The target is the ribosomal protein S18-alanine N-acetyltransferase from Clostridia.

Target sequence: MKKDDSMTEREERRDTDHYIAQDGSFWGVREAVPADLNDLVTLDDITKPVPWGRDAIAGFIGCVPGVFVLYPSNRAGMTLGGPVGFVIARWLGDECEIMSIGVHPQYRRRGLGRMLMETVRRTTLAHGKTSWILEVREYNTPALSLYKSIGFLEVGKRRDYYIDTGEAAILMRGDTTNGDPQ

Starting minibinder sequence: MKIDIERIVKNADEWRFSPQMIQLLAQYKKQDPEFKKKLKEALEEAYKKLGNEGAAKIYQQLENIDQ

Co-folded model of the target and the binder:
Amino acid sequence: MKKDDSMTEREERRDTDHYIAQDGSFWGVREAVPADLNDLVTLDDITKPVPWGRDAIAGFIGCVPGVFVLYPSNRAGMTLGGPVGFVIARWLGDECEIMSIGVHPQYRRRGLGRMLMETVRRTTLAHGKTSWILEVREYNTPALSLYKSIGFLEVGKRRDYYIDTGEAAILMRGDTTNGDPQ
Amino acid sequence: MKIDIERIVKNADEWRFSPQMIQLLAQYKKQDPEFKKKLKEALEEAYKKLGNEGAAKIYQQLENIDQ
């Protein structure tokens, strides 16, 4: 058994956000590292209608904001398993763009997408940016509901847009200061 | 999956600044040489005959992939 004397407290204080779902389960969100790439490729394949692929995902690992992964943990914050969700974001001028977000199908409807978004919101605000944007398929009702609940507003629509289906994109913008009350 | 070349050309200006560019490049890598040739020709025609700068930018990205 590996024992970590003083470094355990430092590892728990790393830039990891901790969340508790309504069902009482514990979750962590942290920046992705290169070792996460295989799990990210798998999540990309099973969550996205048109996957990005390994090379594109790898290119965002280590960027800021970059890639965040979500994984199960316990009350003490210890990791219990590999990633089951992810979000990829970039700076686009003075705004943060959510480029992709996915949660493993078996873990949906537990608020995990909201946890990923909250980590990006906090990171964006910590970098002095108060605006964030995204585009979403018009028929992706679960994603639209999530974004509206976070305070995103529709600011545009582009018809015949998505490469695979020609669905319209709904363009949305939010305010990163519009978070949970203190 | 089948990719609609007309949709690509139509959206070229918007996609060059969108995450859709990443998905386009990923799908392009999977296509056979005949499709790749047809797409590049359509983008080049859109730029040269219609002044579509988005098509020119996408064409350049596809050239970089093929190298």

All structures and outcomes below are computed predictions, and none has been tested experimentally.

## Variant 1: Pro19→Tyr

With Pro19→Tyr, in the binder's second helix, computed binding goes down sharply. Proline lies against the target's Glu97 and Met99. Tyrosine keeps Met99, exchanges Glu97 for Glu135, and hydrogen-bonds to Tyr162 and the Glu135 backbone. The new bonds do not compensate, perhaps because the site suits a compact residue.

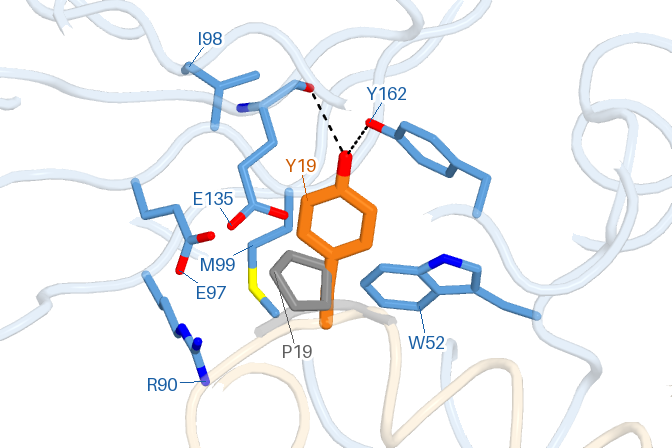
Pro19→Tyr near the target's Glu97, Met99, Glu135 and Tyr162, with the old side chain gray, the new one orange and target residues blue. In every panel, a dashed line is a polar contact in that particular model; the text follows the consensus of the predictions, so the two can differ.

## Variant 2: Arg7→Met

Arg7→Met, in the first helix, is predicted to impair binding severely. Arginine forms a salt bridge with the target's Asp160, hydrogen-bonds to the Ile163 backbone and touches Ile163 and Gly166. Methionine still reaches Asp160 and Ile163 but offers neither a charge nor a hydrogen-bond donor, which probably explains the loss.

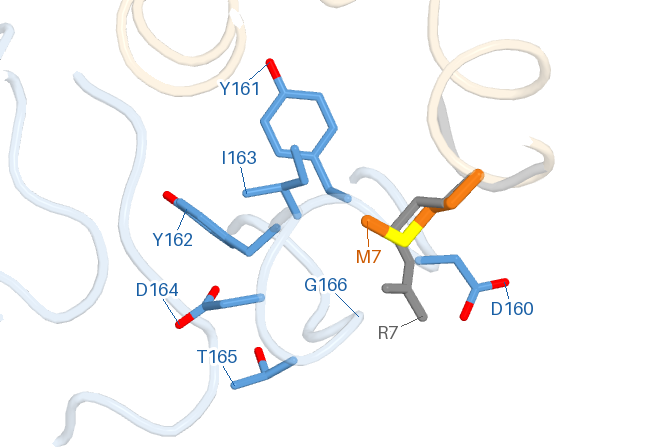
Arg7→Met beside the target loop from Asp160 to Gly166.

## Variant 3: Pro19→Ile

The predicted effect of Pro19→Ile is negative. Isoleucine meets the target's Trp52, Met99 and Glu135 but leaves Glu97, and the binder's neighboring Ser18 loses its hydrogen bond to Glu135. As with tyrosine, a larger residue seems to fit less well than proline, whose ring may also steady the start of the helix.

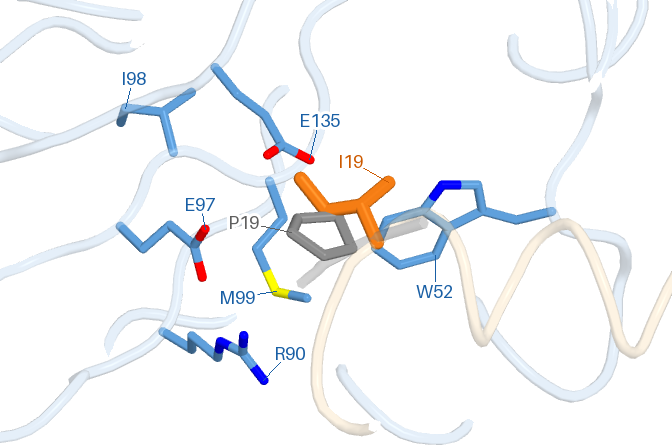
Pro19→Ile among the target's Trp52, Glu97, Met99 and Glu135.

## Variant 4: Glu14→Arg

Glu14→Arg, in the first helix, leaves computed binding about the same. Glutamate rests against the target's Arg158 without a salt bridge, and arginine keeps that contact while adding Tyr161. Tolerance of a reversed charge suggests that electrostatics matter little here.

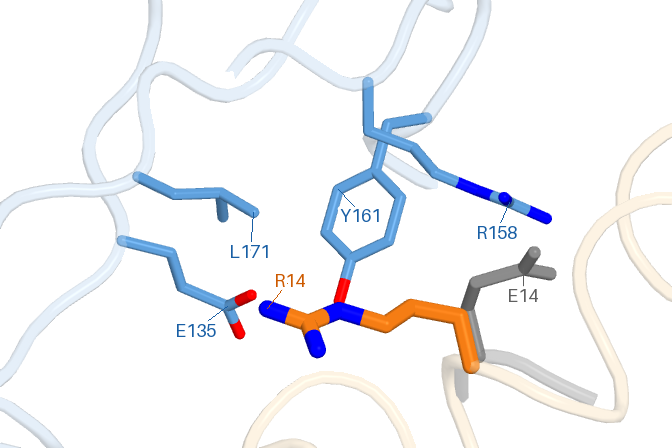
Glu14→Arg with the target's Arg158 and Tyr161.

## Variant 5: Arg7→Glu

For Arg7→Glu, the predicted effect is strongly negative. The model cannot place this binder reliably, so its contacts are unknown. Glutamate would plausibly be repelled by the target's Asp160, and it cannot donate arginine's hydrogen bond to the Ile163 backbone.

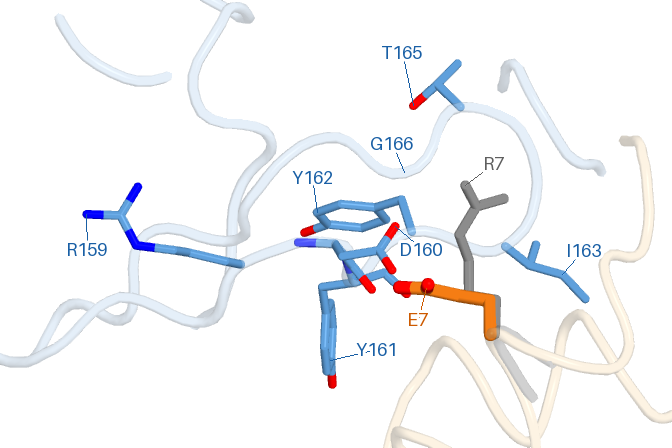
Arg7→Glu, laid onto the parent's pose, near the target's Asp160 and Ile163.

## Variant 6: Met1→Val

Met1→Val, at the binder's N-terminus, makes no appreciable difference to predicted binding. Methionine touches the target's Val50 and Asp164, whereas the shorter valine reaches only Asp164. The lost hydrophobic contact appears dispensable.

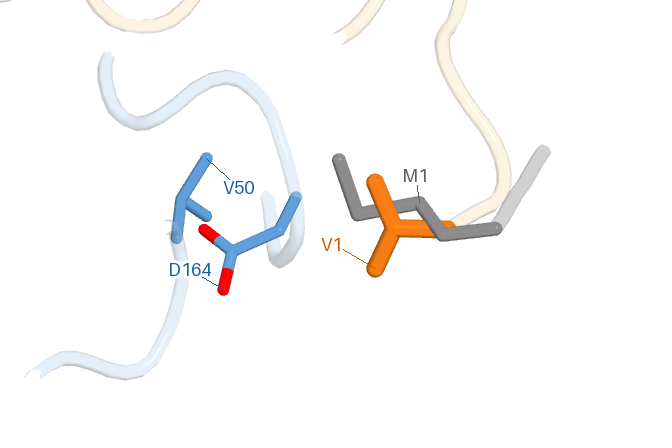
Met1→Val with the target's Val50 and Asp164.

## Variant 7: Ile22→Tyr

Computed binding holds steady with Ile22→Tyr, in the second helix. Isoleucine sits against the target's aromatic Trp52 and Phe60. Tyrosine retains both and extends to Ala56 and Met99, but the binder's Gln23 loses its hydrogen bond to the Val50 backbone. This hydrophobic patch seems to accept a ring without rewarding it.

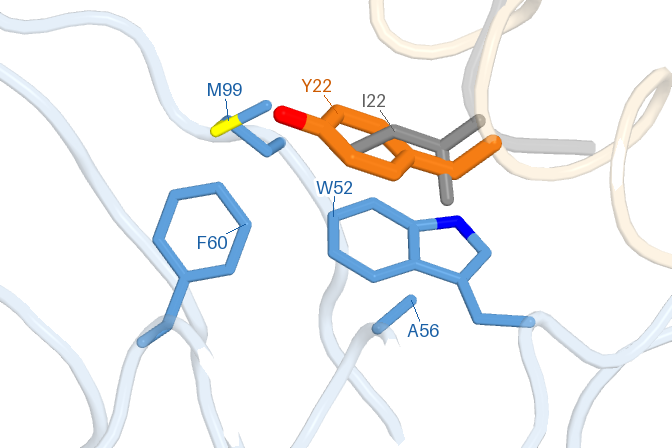
Ile22→Tyr among the target's Trp52, Ala56, Phe60 and Met99.

## Variant 8: Asn11→Met

Asn11→Met, in the first helix, is predicted to impair binding. Asparagine hydrogen-bonds to the backbone of the target's Asp160 and leans on Tyr161. Methionine touches both residues, and the binder's Met1 gains contact with Ile163, but the hydrogen bond disappears. A polar partner for that backbone seems worth more than added packing.

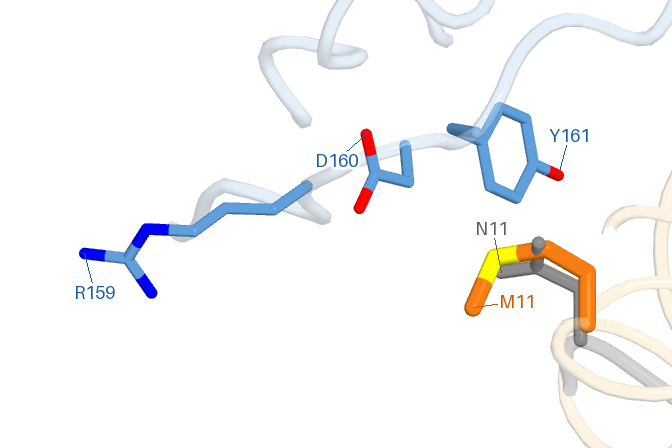
Asn11→Met beside the target's Arg159, Asp160 and Tyr161.

## Variant 9: Glu14→Leu

The predicted effect of Glu14→Leu is neutral. Like arginine before it, leucine preserves the contact with the target's Arg158 and adds Tyr161. Acidic, basic and nonpolar side chains thus fare alike, implying little specific recognition at this position.

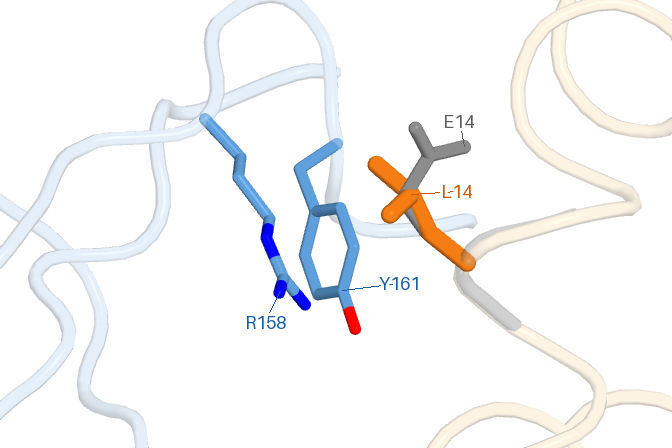
Glu14→Leu with the target's Arg158 and Tyr161.

## Variant 10: Arg7→Asn

Computed binding goes down steeply with Arg7→Asn, and no trustworthy binding arrangement emerges. Asparagine can donate hydrogen bonds, but it cannot form the salt bridge to the target's Asp160 and may be too short to reach the Ile163 backbone.

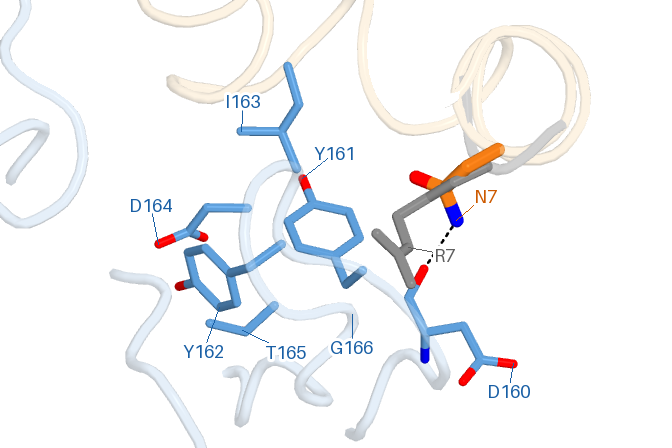
Arg7→Asn beside the target loop from Asp160 to Gly166.

## Variant 11: Ser18→Asn

Ser18→Asn, in the loop between the first two helices, has a strongly negative predicted effect. Serine hydrogen-bonds to the target's Glu135 and Tyr161, while the variant's position on the target is too uncertain to read contacts from. The larger amide may be unable to reproduce the hydroxyl's geometry.

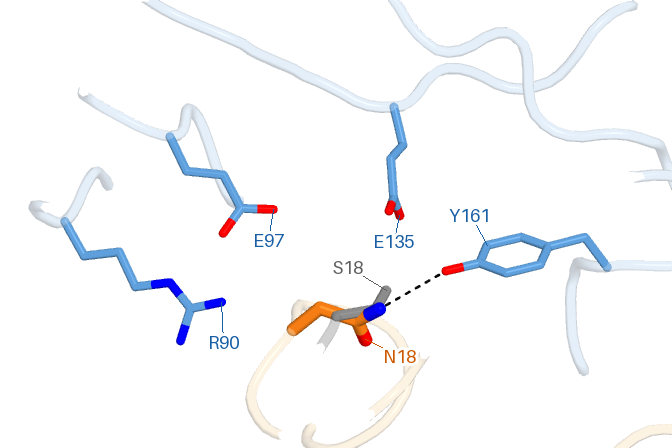
Ser18→Asn near the target's Arg90, Glu97, Glu135 and Tyr161.

## Variant 12: Leu24→Phe

With Leu24→Phe, in the second helix, computed binding goes down. Both side chains lie against the target's Ile163, so the contacts do not explain the decline.

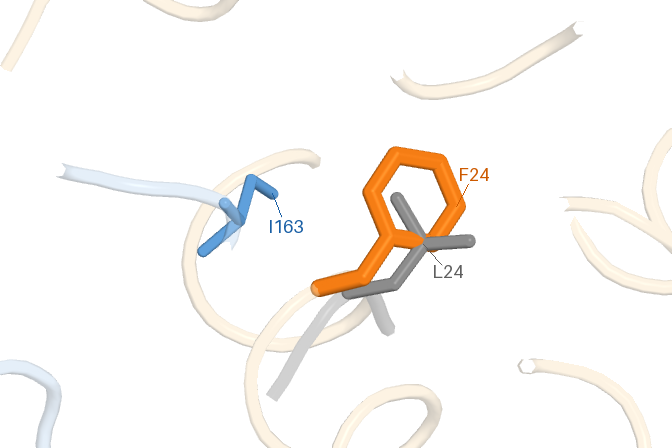
Leu24→Phe next to the target's Ile163.

## Variant 13: Gln23→Glu

Gln23→Glu, also in the second helix, is predicted to improve binding, and the variant becomes the parent sequence. Glutamate stays against the target's Val50 but gives up glutamine's hydrogen bond to its backbone, so the contacts leave the gain unexplained. Attraction to the nearby target Arg137 is conceivable, although no salt bridge is seen.

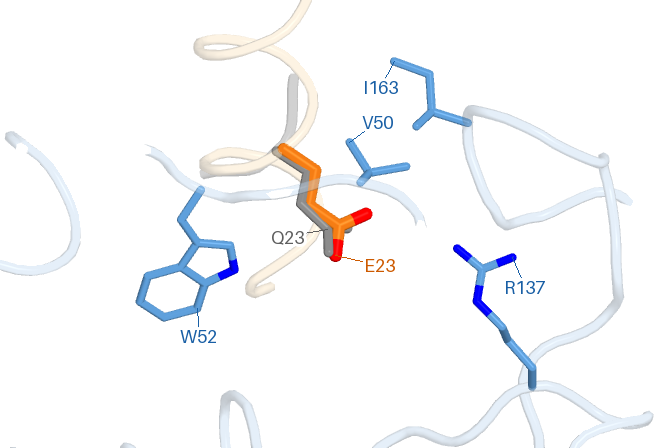
Gln23→Glu with the target's Val50, Trp52, Arg137 and Ile163.

## Variant 14: Trp15→Tyr

The predicted effect of Trp15→Tyr, in the first helix, is positive, and it joins Glu23 in the parent sequence. Tyrosine, like tryptophan, rests on the target's Tyr161 and hydrogen-bonds to its backbone, but it no longer touches Ile163. The smaller ring may fit this loop more comfortably, though the contacts alone do not establish that.

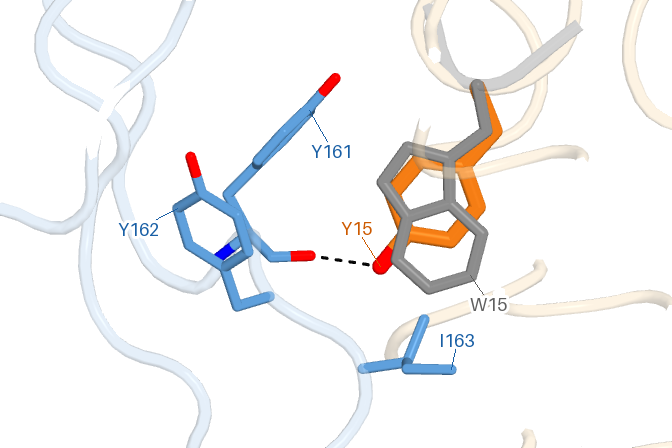
Trp15→Tyr beside the target's Tyr161, Tyr162 and Ile163.

## Variant 15: Phe17→Gly

Phe17→Gly, at the end of the first helix, leaves computed binding essentially unchanged. This residue hydrogen-bonds to the target's Arg90 through its own backbone, and glycine does the same. The phenyl ring apparently adds little to the interface.

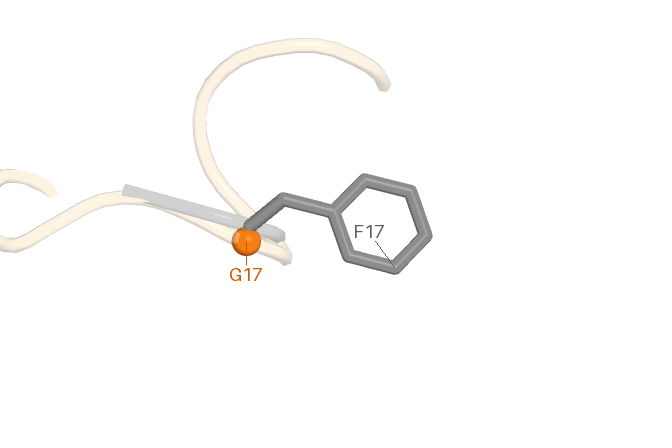
Phe17→Gly, with no target residue close enough to be drawn.

## Variant 16: Arg7→Gln

Arg7→Gln is predicted to impair binding. The salt bridge to the target's Asp160, the bond to the Ile163 backbone and the Gly166 contact are lost. Glutamine instead touches Asp160 and hydrogen-bonds to the backbones of Asp160, Tyr161 and Tyr162. These bonds may explain why the penalty is milder than for earlier replacements, although the parent sequence now differs too.

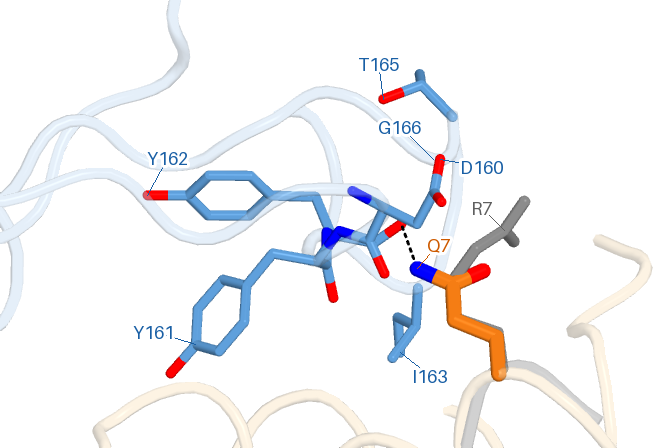
Arg7→Gln near the target's Asp160, Tyr161, Tyr162 and Ile163.

## Variant 17: Lys57→Tyr

Predicted binding is indifferent to Lys57→Tyr, in the fourth helix. Neither side chain makes lasting contact with the target, which is consistent with a position outside the interface.

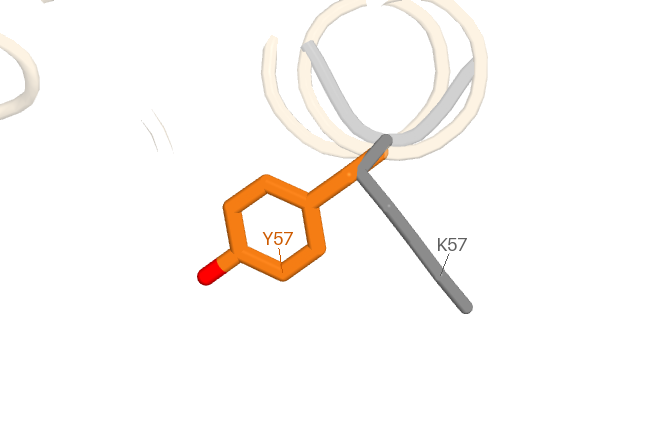
Lys57→Tyr, with no target residue near enough to be shown.

## Variant 18: Arg7→Met

When Arg7→Met is made in the current parent sequence, computed binding again goes down sharply. Methionine touches the target's Asp160, Tyr162 and Ile163 but lacks arginine's salt bridge and hydrogen bond. The binder's Gln20 also loses a hydrogen bond that it makes to the Ile163 backbone in this parent. The dependence on arginine appears to persist alongside Tyr15 and Glu23.

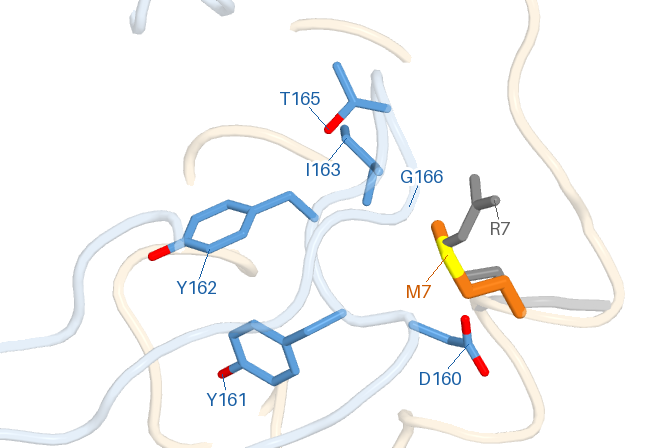
Arg7→Met with the target's Asp160, Tyr162 and Ile163.

## What the target wants from a binder

The best design carries Trp15→Tyr + Gln23→Glu. It is predicted to bind far better than the starting design, and its interface is modelled with confidence.

Final sequence: MKIDIERIVKNADEYRFSPQMIELLAQYKKQDPEFKKKLKEALEEAYKKLGNEGAAKIYQQLENIDQ

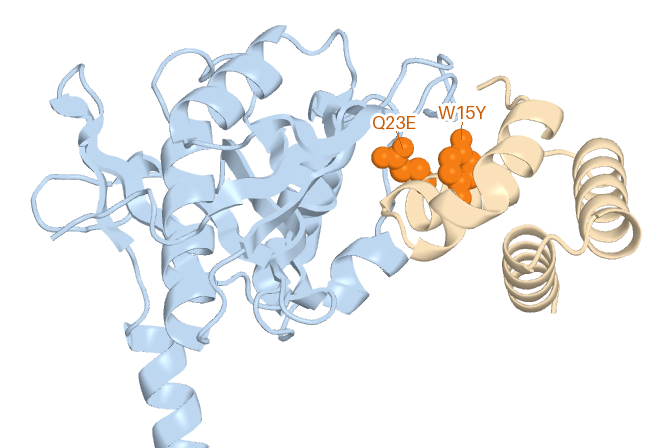
The final complex, with the target pale blue, the binder pale orange and the side chains that differ from the start as orange spheres.

The predictions favor a binder that meets the target loop from Asp160 to Ile163 with polar groups. Binder Arg7 offers a long, positive side chain to Asp160 and the Ile163 backbone, and no tested replacement matches it. Asn11 and Tyr15 hydrogen-bond to the loop's backbone, with tyrosine preferred to tryptophan. Lys10 and Gln20 also engage the loop, though neither is varied here.

Near the target's Glu97, Met99 and Glu135, the predictions favor the compact binder residues Ser18 and Pro19. Binder position 22 can cover the target's Trp52 and Phe60 with either isoleucine or tyrosine, and position 23 does better with glutamate than glutamine beside Val50. Positions 1, 14, 17 and 57 tolerate the edits tried.

The changes to avoid, by these predictions, are removing the positive charge at position 7, replacing the amide at 11 with a nonpolar chain, and enlarging the residues at 18, 19 or 24. Extra contact alone does not bring a predicted gain, and both retained edits give up an interaction.